Shaping a nanobody against a DUF1801 domain-containing protein

The nanobody covers a largely aromatic patch on its target, a DUF1801 domain-containing protein. Strands and loops supply tyrosines, phenylalanines, a leucine and a lysine, while a helical stretch adds an arginine and a glutamate. All structures and binding outcomes here are computed predictions, not experimental measurements.

Target sequence: MTDPRVEEYLAGLADLDARVLPRVQEVRSIVAELAPEAVESFSYGLVGWKLRRKPLLYVGGFARHVGLYATPSGHEAFAAELSQYKQGKGSVQLPLDRDLPTDLVRRIVAFRVEQVAGG

Starting nanobody: EVQLLESGGGLVQPGGSLRLSCAASGRTSSVAGMGWFRQAPGKGREFVATILLLDGTTYYGDSVKGRFTISRDNSKNTAYLQMNSLRAEDTAVYYCAAARSPDEASIRTGRDAYWGQGTQVTVSS

Modelled complex:
Amino acid sequence: MTDPRVEEYLAGLADLDARVLPRVQEVRSIVAELAPEAVESFSYGLVGWKLRRKPLLYVGGFARHVGLYATPSGHEAFAAELSQYKQGKGSVQLPLDRDLPTDLVRRIVAFRVEQVAGG
Amino acid sequence: EVQLLESGGGLVQPGGSLRLSCAASGRTSSVAGMGWFRQAPGKGREFVATILLLDGTTYYGDSVKGRFTISRDNSKNTAYLQMNSLRAEDTAVYYCAAARSPDEASIRTGRDAYWGQGTQVTVSS
């Protein structure tokens, strides 16, 4: 069952660049595939997931990028590959003028799933 | 909707300190960051500071860097602004702003924010 706040958020992304919504939906699809037990919700103004009641990942759409937040430890594990992107504390900006790095996103999600499940 | 309850303003001498608080209630899941703007008489609204709730990232306006510190307590849905070394130029109504987006540009402009009622800060000898 989809959180209605997530659906409301996604509808609002239509007001941004046309590439934003499909990319956010692609990340949602990856999480649904790799973490089918994760609970999707809306927190901090972002689409987020918890697996076994622990934070897994957040994603949001913005004017010129898609933002991915996979916690500081998740981002540290991929530091070399993420170094080409603008980053904050545990977040990375995936700019719209480049292709979404789908394989990297999948590996980050898989890593986070193992961290949360292993703990 | 999000409601913002502000406190902590007042009158202080130059060089003094004040601490502002802002507590959010209602649909707080849509709040990405909390912070303040200020407006002096006859001037436009100026960005002061914001803290992102997810990871604690802070942004400051140039005029307050080094003097003001923003912090948060997520368990209380509350942000705090510690204002030190206050100057006459800091005199303004301070408006709590709950940002709906963690995007820096949106934060600095106050676009799509929820707004508090405002708290007067007066720095006067």
């Amino acid at each position: 069952m989809t959180d209605p706040r997530v659906e409301e958020y996604l509808a609002g992304l239509a007001d941004l660049d046309a590439r934003v919504l499909p990319r956010v939906q692609e990340v949602r699809s990856i999480v649904a595939e790799l973490a089918p037990e994760a609970v999707e919700s809306f927190s901090y103004g972002l689409v987020g997931w918890k697996l076994r009641r622990k934070p897994l990942l957040y994603v949001g759409g913005f004017a010129r990028h898609v933002g991915l937040y996979a916690t500081p430890s998740g981002h540290e594990a991929f530091a070399a590959e993420l170094s080409q992107y603008k980053q904050g504390k545990g977040s990375v900006q995936l700019p719209l003028d480049r292709d979404l790095p789908t394989d990297l996103v999948r590996r980050i999600v898989a890593f986070r799933v193992e961290q949360v499940a292993g703990g | 909707e999000v409601q913002l309850l502000e406190s902590g303003g007042g009158l202080v001498q130059p060089g003094g300190s004040l601490r502002l608080s802002c507590a959010a209630s209602g649909r707080t899941s849509s709040v990405a960051g909390m912070g303040w703007f200020r407006q002096a008489p006859g001037k436009g609204r100026e960005f002061v500071a914001t803290i992102l709730l997810l990871d604690g990232t802070t942004y400051y306006g140039d005029s307050v860097k080094g003097r003001f510190t923003i912090s948060r307590d997520n368990s209380k849905n509350t942000a705090y602004l510690q204002m030190n070394s206050l100057r006459a130029e800091d005199t303004a109504v301070y408006y709590c702003a709950a940002a709906r987006s963690p995007d820096e540009a949106s934060i600095r402009t106050g676009r799509d924010a929820y707004w508090g009622q405002g708290t007067q800060v007066t720095v006067s000898s």

Numbering runs sequentially along each chain, not by an antibody scheme. At the start, binder S29 in CDR1 hydrogen bonds to target R5, rests on F42 and pairs its backbone with that of Y44 and G45. In CDR2, L53 lies against target Y44, L54 against Y44, Y58 and Y69, and D55 against K89. In CDR3, P102 covers target L46 and F62, and D103 also meets F62. This design is the first running best.

The first variant changes A to L at position 32 in CDR1. Taken on its own, the mutation is predicted to disfavor binding. Alanine only grazes target Y44 and G45, whereas leucine reaches F62, and binder D103 loses its contact with that ring. The larger side chain may compete with CDR3 for the same surface.

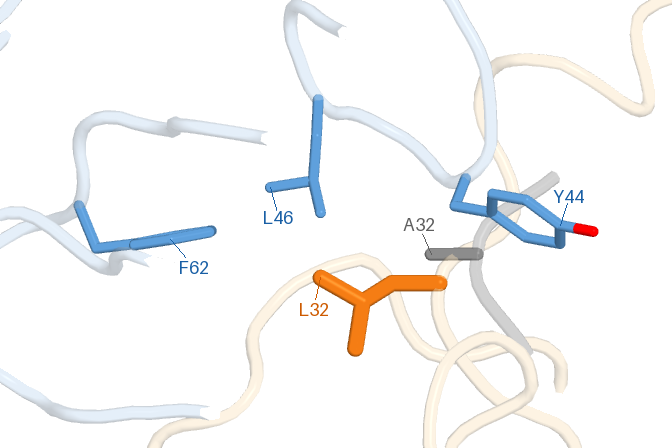
A to L at position 32, with the old side chain gray, the new one orange and target Y44, L46 and F62 blue. Only one of the repeated predictions is pictured each time, with dashes for its possible hydrogen bonds; the text goes by what most predictions agree on, which may be fewer bonds.

The next variant combines A to R at position 32, L to Q at 54 and D to Y at 55. The computed consequence for complex formation is a large loss. No reliable binding arrangement emerges, so the new contacts are unknown. Polar glutamine plausibly suits the target's tyrosines less well than leucine does, but any of the mutations could be responsible.

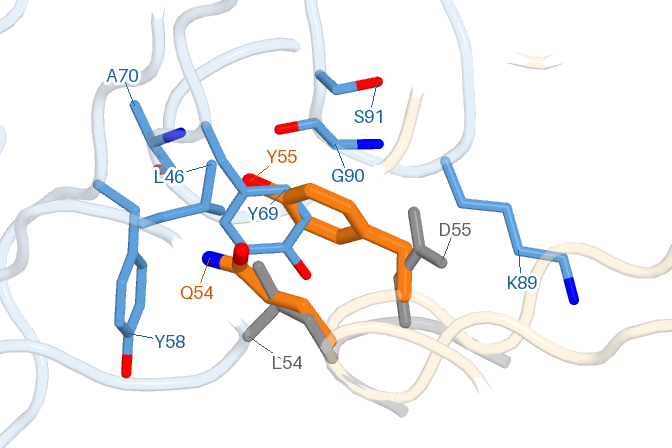
L to Q at 54 and D to Y at 55, superimposed on the earlier design's pose near target Y58, Y69 and K89.

Changing R to N at position 27, L to V at 53 and P to L at 102 gives a large drop in predicted affinity. Again the binder cannot be placed with confidence. R27 in CDR1 has no stable partner in the starting design, while L53 and P102 both cover hydrophobic target residues, making those two the likelier causes.

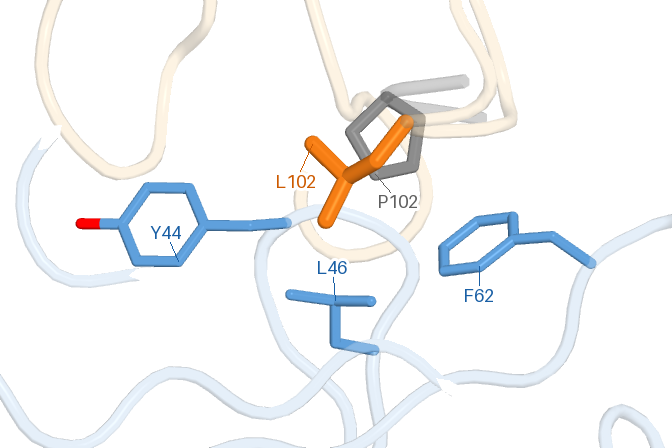
P to L at 102, superimposed on the earlier design's pose near target Y44, L46 and F62.

Against the target, the variant with D to T at position 55 and A to S at 113 is predicted to perform better than the running best. Threonine keeps the contact with target K89 and adds a hydrogen bond to it from the binder's backbone. Position 113 in CDR3 makes no lasting contact either way. The contacts point to threonine, although neither mutation is tested alone, and both are carried forward.

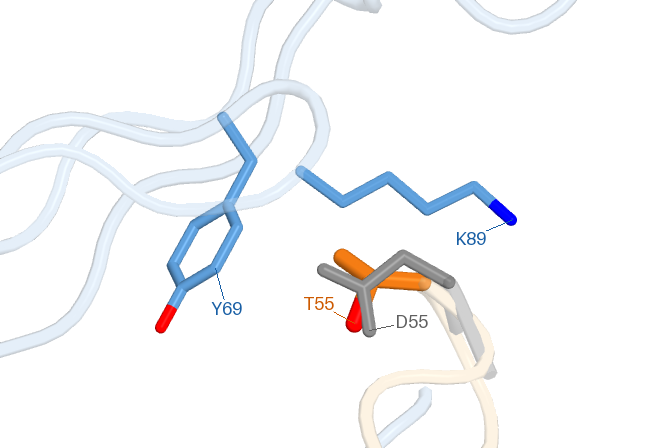
D to T at 55, beside target Y69 and K89.

Carrying T to Q at position 55, the binder forms a modelled interaction that roughly matches that of the running best. Glutamine leans on target Y69 instead of K89, but the backbone hydrogen bond to K89 persists. A main-chain bond needs no particular side chain, which may explain the tolerance. Threonine stays.

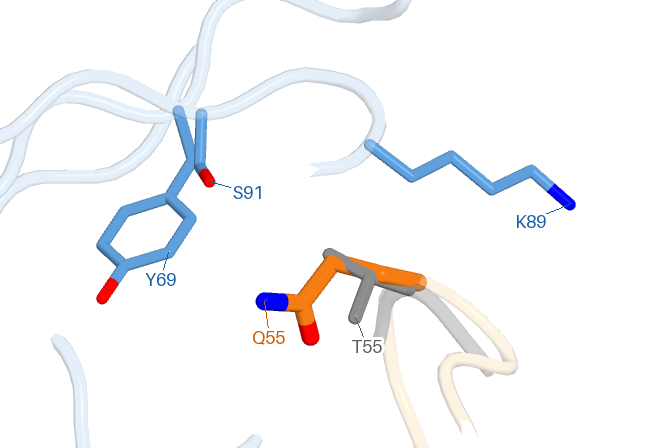
T to Q at 55, with target Y69, K89 and S91.

With R to K at position 108 in CDR3, the predicted interaction is essentially unaffected. Neither residue engages the target steadily, and the positive charge is conserved. The mutation is not kept.

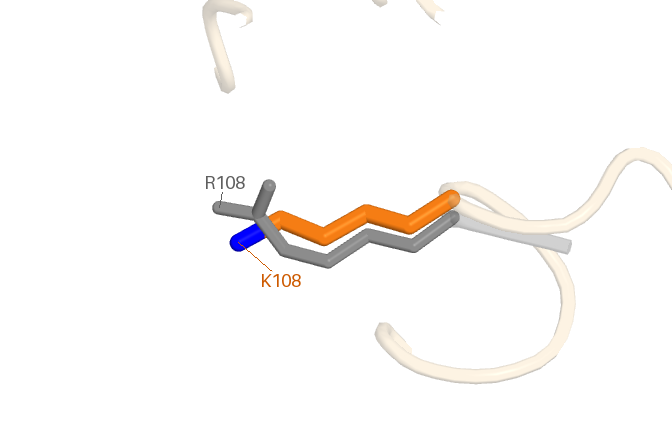
R to K at 108, with no target residue near enough to draw.

By itself, L to V at position 52 in CDR2 is predicted to favor binding. Neither side chain has a persistent target contact, so the contacts do not explain the gain. A smaller, beta-branched residue might help position the neighboring L53 and L54, but that is conjecture. V52 joins the running best.

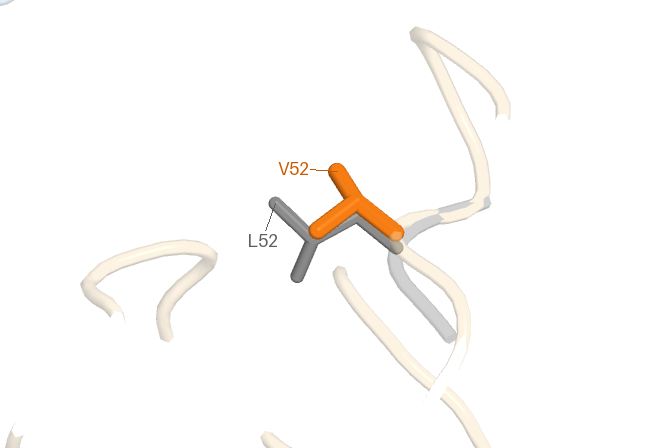
L to V at 52, with no target residue within drawing range.

For P to Y at position 102, the expected effect on complex formation is a loss. Proline touches both target L46 and F62, while tyrosine retains only F62. Proline's compact ring also restricts the backbone, so the mutation may cost both a close fit and a useful loop shape. P102 stays.

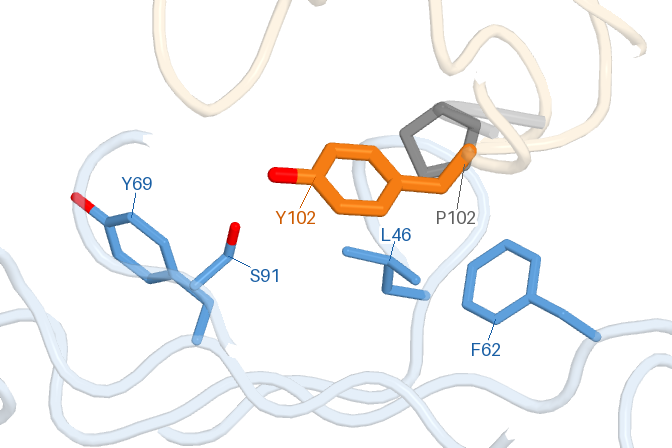
P to Y at 102, with target L46, F62, Y69 and S91.

Changing L to H at position 53 and L to W at 54 sharply lowers predicted affinity. The leucines both lie on target Y44, with L54 extending to Y58 and Y69, whereas the variant has no dependable placement. Rigid rings may fit this site poorly, though their separate effects are unknown.

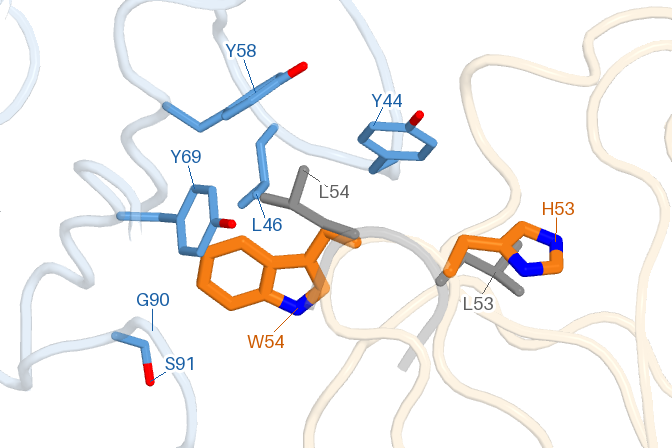
L to H at 53 and L to W at 54, near target Y44, Y58 and Y69.

The variant with R to Q at position 27 performs on par with the running best in the predictions. By this stage binder R27 forms a salt bridge with target E8, and glutamine gives that up without finding another partner. The bridge therefore seems to contribute little, as is common for charge pairs exposed to water. R27 is retained.

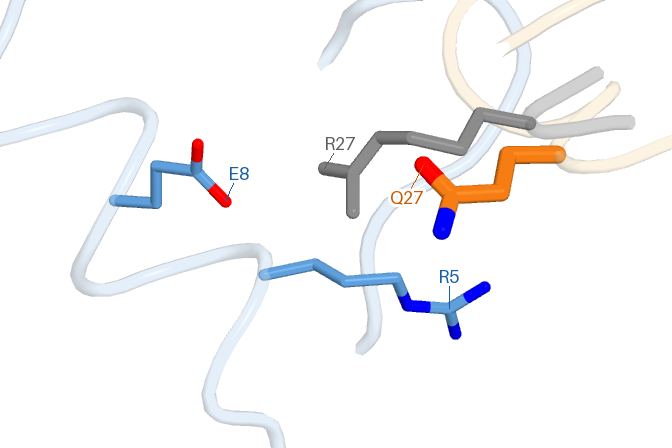
R to Q at 27, with target R5 and E8.

Carrying S to W at position 29 and L to M at 54, the binder is predicted to interact far more weakly than the running best. Tryptophan keeps the backbone pairing and the contact with target F42, and adds R5. Methionine keeps the target's tyrosines and adds L46, while binder T55 loses a contact it has acquired with Y69. The contacts do not readily explain so large a decline, and touching more residues evidently need not mean fitting better.

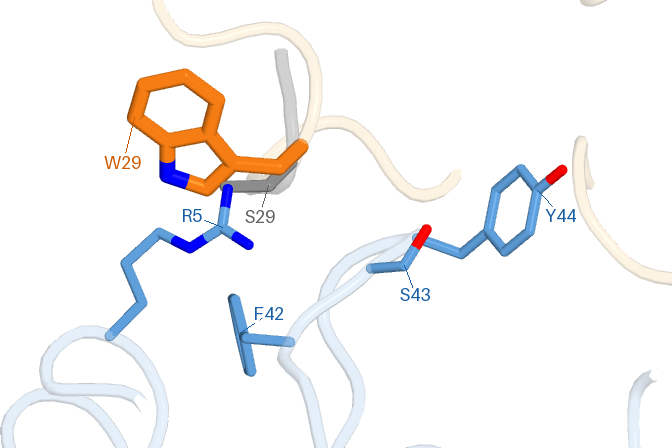
S to W at 29, with target R5, F42, S43 and Y44.

With A to L at position 32 and T to Q at 57, the modelled interaction suffers greatly. The original residues sit at the edge of contact, A32 by target Y44 and G45, and T57 in CDR2 by K89. The variant yields no trustworthy complex. L32 is already unfavorable alone in an earlier background, so it probably contributes here.

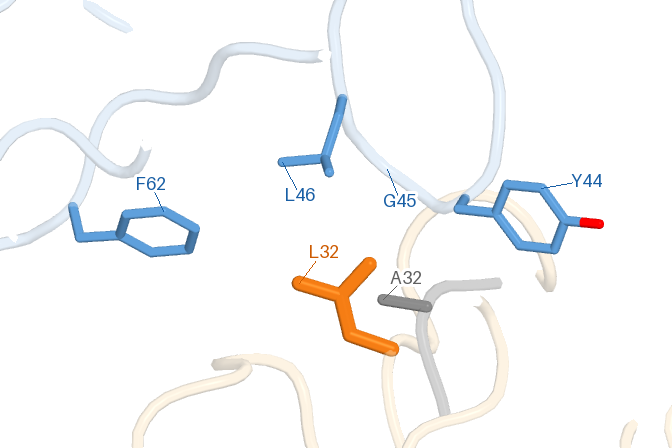
A to L at 32, near target Y44, G45, L46 and F62.

Taken together, S to D at position 29, S to T at 106 and I to V at 107 are predicted to favor binding. Aspartate preserves the contact with target F42 and the backbone bonds to Y44 and G45, and now lies against R5 in a salt bridge. Binder R27 also settles against R5, and T55 regains its backbone bond to K89, which is missing in the preceding running best. Positions 106 and 107 in CDR3 have no stable target contacts before or after. Charge pairing with R5 is the likeliest explanation, though it is not isolated, and all three mutations are carried forward.

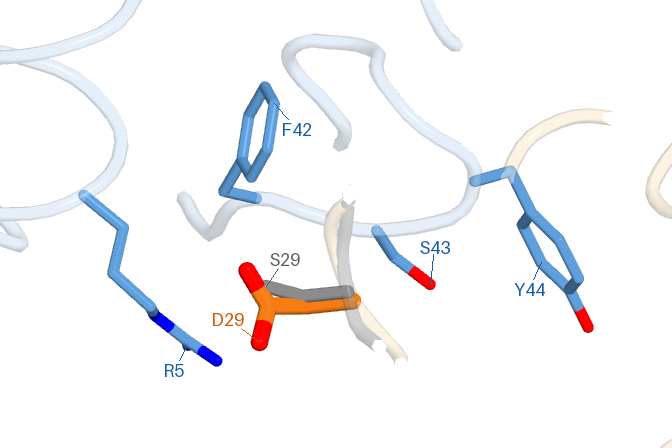
S to D at 29, with target R5, F42, S43 and Y44.

For R to S at position 100 and S to Y at 101, both in CDR3, the computed result is a large loss in complex formation. Position 100 gives up a faint contact with target G45, while position 101 goes from brushing F62 to resting on it. However, binder D103 leaves F62, P102 leaves L46, and T55 loses its bond to K89. As with L32, a new contact on F62 seems to come at the expense of existing ones.

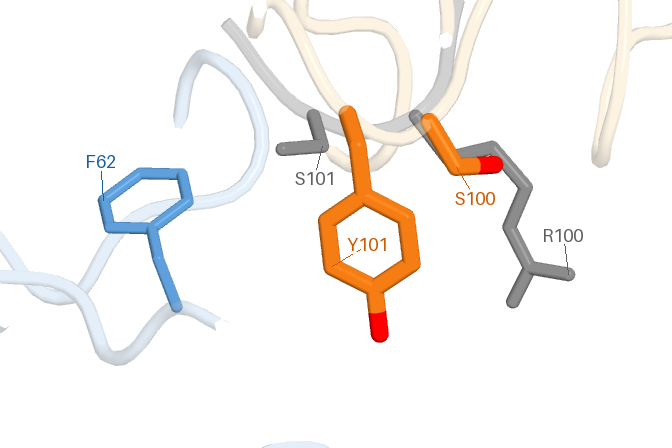
R to S at 100 and S to Y at 101, beside target F62.

Changing D to Q at position 29, L to I at 53 and T to N at 55 lowers predicted affinity. Glutamine reduces the salt bridge with target R5 to a hydrogen bond, and isoleucine still meets Y44. Asparagine bonds to the backbone of target K89 but lacks threonine's packing against Y69 and K89. Binder R27 also parts from R5, and framework N74 loses a hydrogen bond to Y44. The lost charge may matter, but the blame cannot be assigned to one mutation.

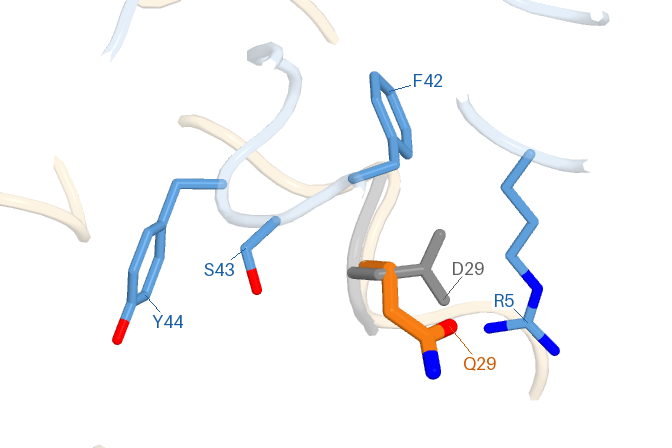
D to Q at 29, with target R5, F42, S43 and Y44.

The variant with S to L at position 30 in CDR1 and T to E at 57 is expected to perform about as well as the running best. Marginal contacts become fuller ones: leucine rests on target F42, and glutamate lies along G88 and K89, bonding to the K89 backbone. Meanwhile binder D29 loses its packing against R5, and T55 its bond to K89. The gains and losses may cancel, and neither mutation is kept.

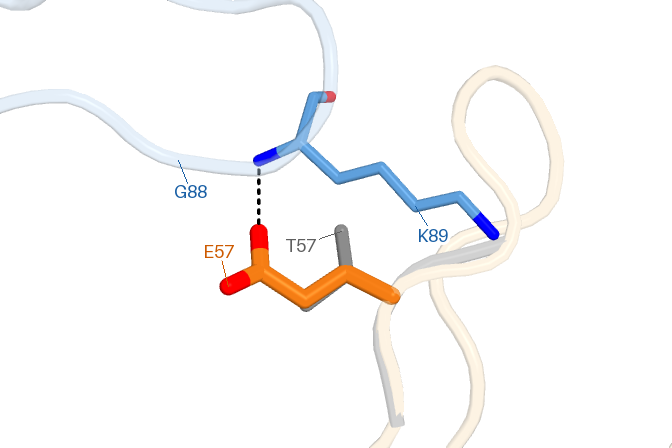
T to E at 57, beside target G88 and K89.

Carrying R to K at position 27 and T to W at 55, the binder forms a weaker predicted interaction than the running best. Lysine loses arginine's contact with target R5 and scarcely reaches E8. Tryptophan leaves Y69 and spreads over target Y58, T71, P72, K89 and G90, keeping the bond to K89 and adding one to the G90 backbone. Binder P102 gains target Y69, and D103 bonds to Q93. These changes suggest a shifted fit, but do not show which mutation causes the decline.

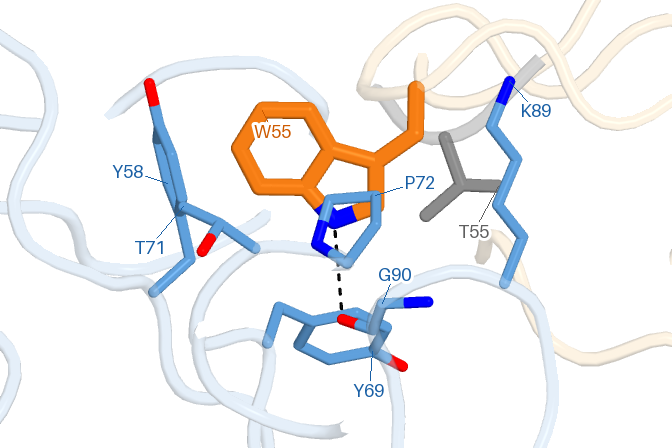
T to W at 55, among target Y58, Y69, T71, P72, K89 and G90.

The best design overall thus carries S to D at position 29, L to V at 52, D to T at 55, S to T at 106, I to V at 107 and A to S at 113. It is predicted to bind far better than the starting nanobody, and its interface is modelled with confidence.

Final nanobody: EVQLLESGGGLVQPGGSLRLSCAASGRTDSVAGMGWFRQAPGKGREFVATIVLLTGTTYYGDSVKGRFTISRDNSKNTAYLQMNSLRAEDTAVYYCAAARSPDEATVRTGRDSYWGQGTQVTVSS

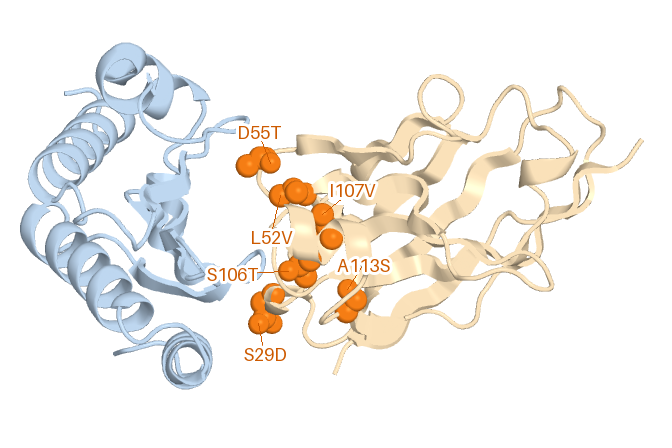
The whole final complex, with the target pale blue, the binder pale orange and the side chains that differ from the start as orange spheres.

The predictions favor a binder that covers this target's aromatic patch with modestly sized side chains. In CDR1 they favor aspartate at 29, facing target R5 while its backbone pairs with Y44 and G45, and a small residue at 32. In CDR2 they favor valine at 52, leucines at 53 and 54 against the target's tyrosines, and threonine or glutamine at 55 beside K89. In CDR3 they favor proline at 102 over target L46 and F62, with D103 alongside. The salt bridge from position 27 to target E8 appears dispensable. The predictions argue against crowding target F62 from positions 32, 101 or 102, and against aromatic rings at 29 or 53 through 55, although the evidence for 101 and for those rings comes only from combined mutations.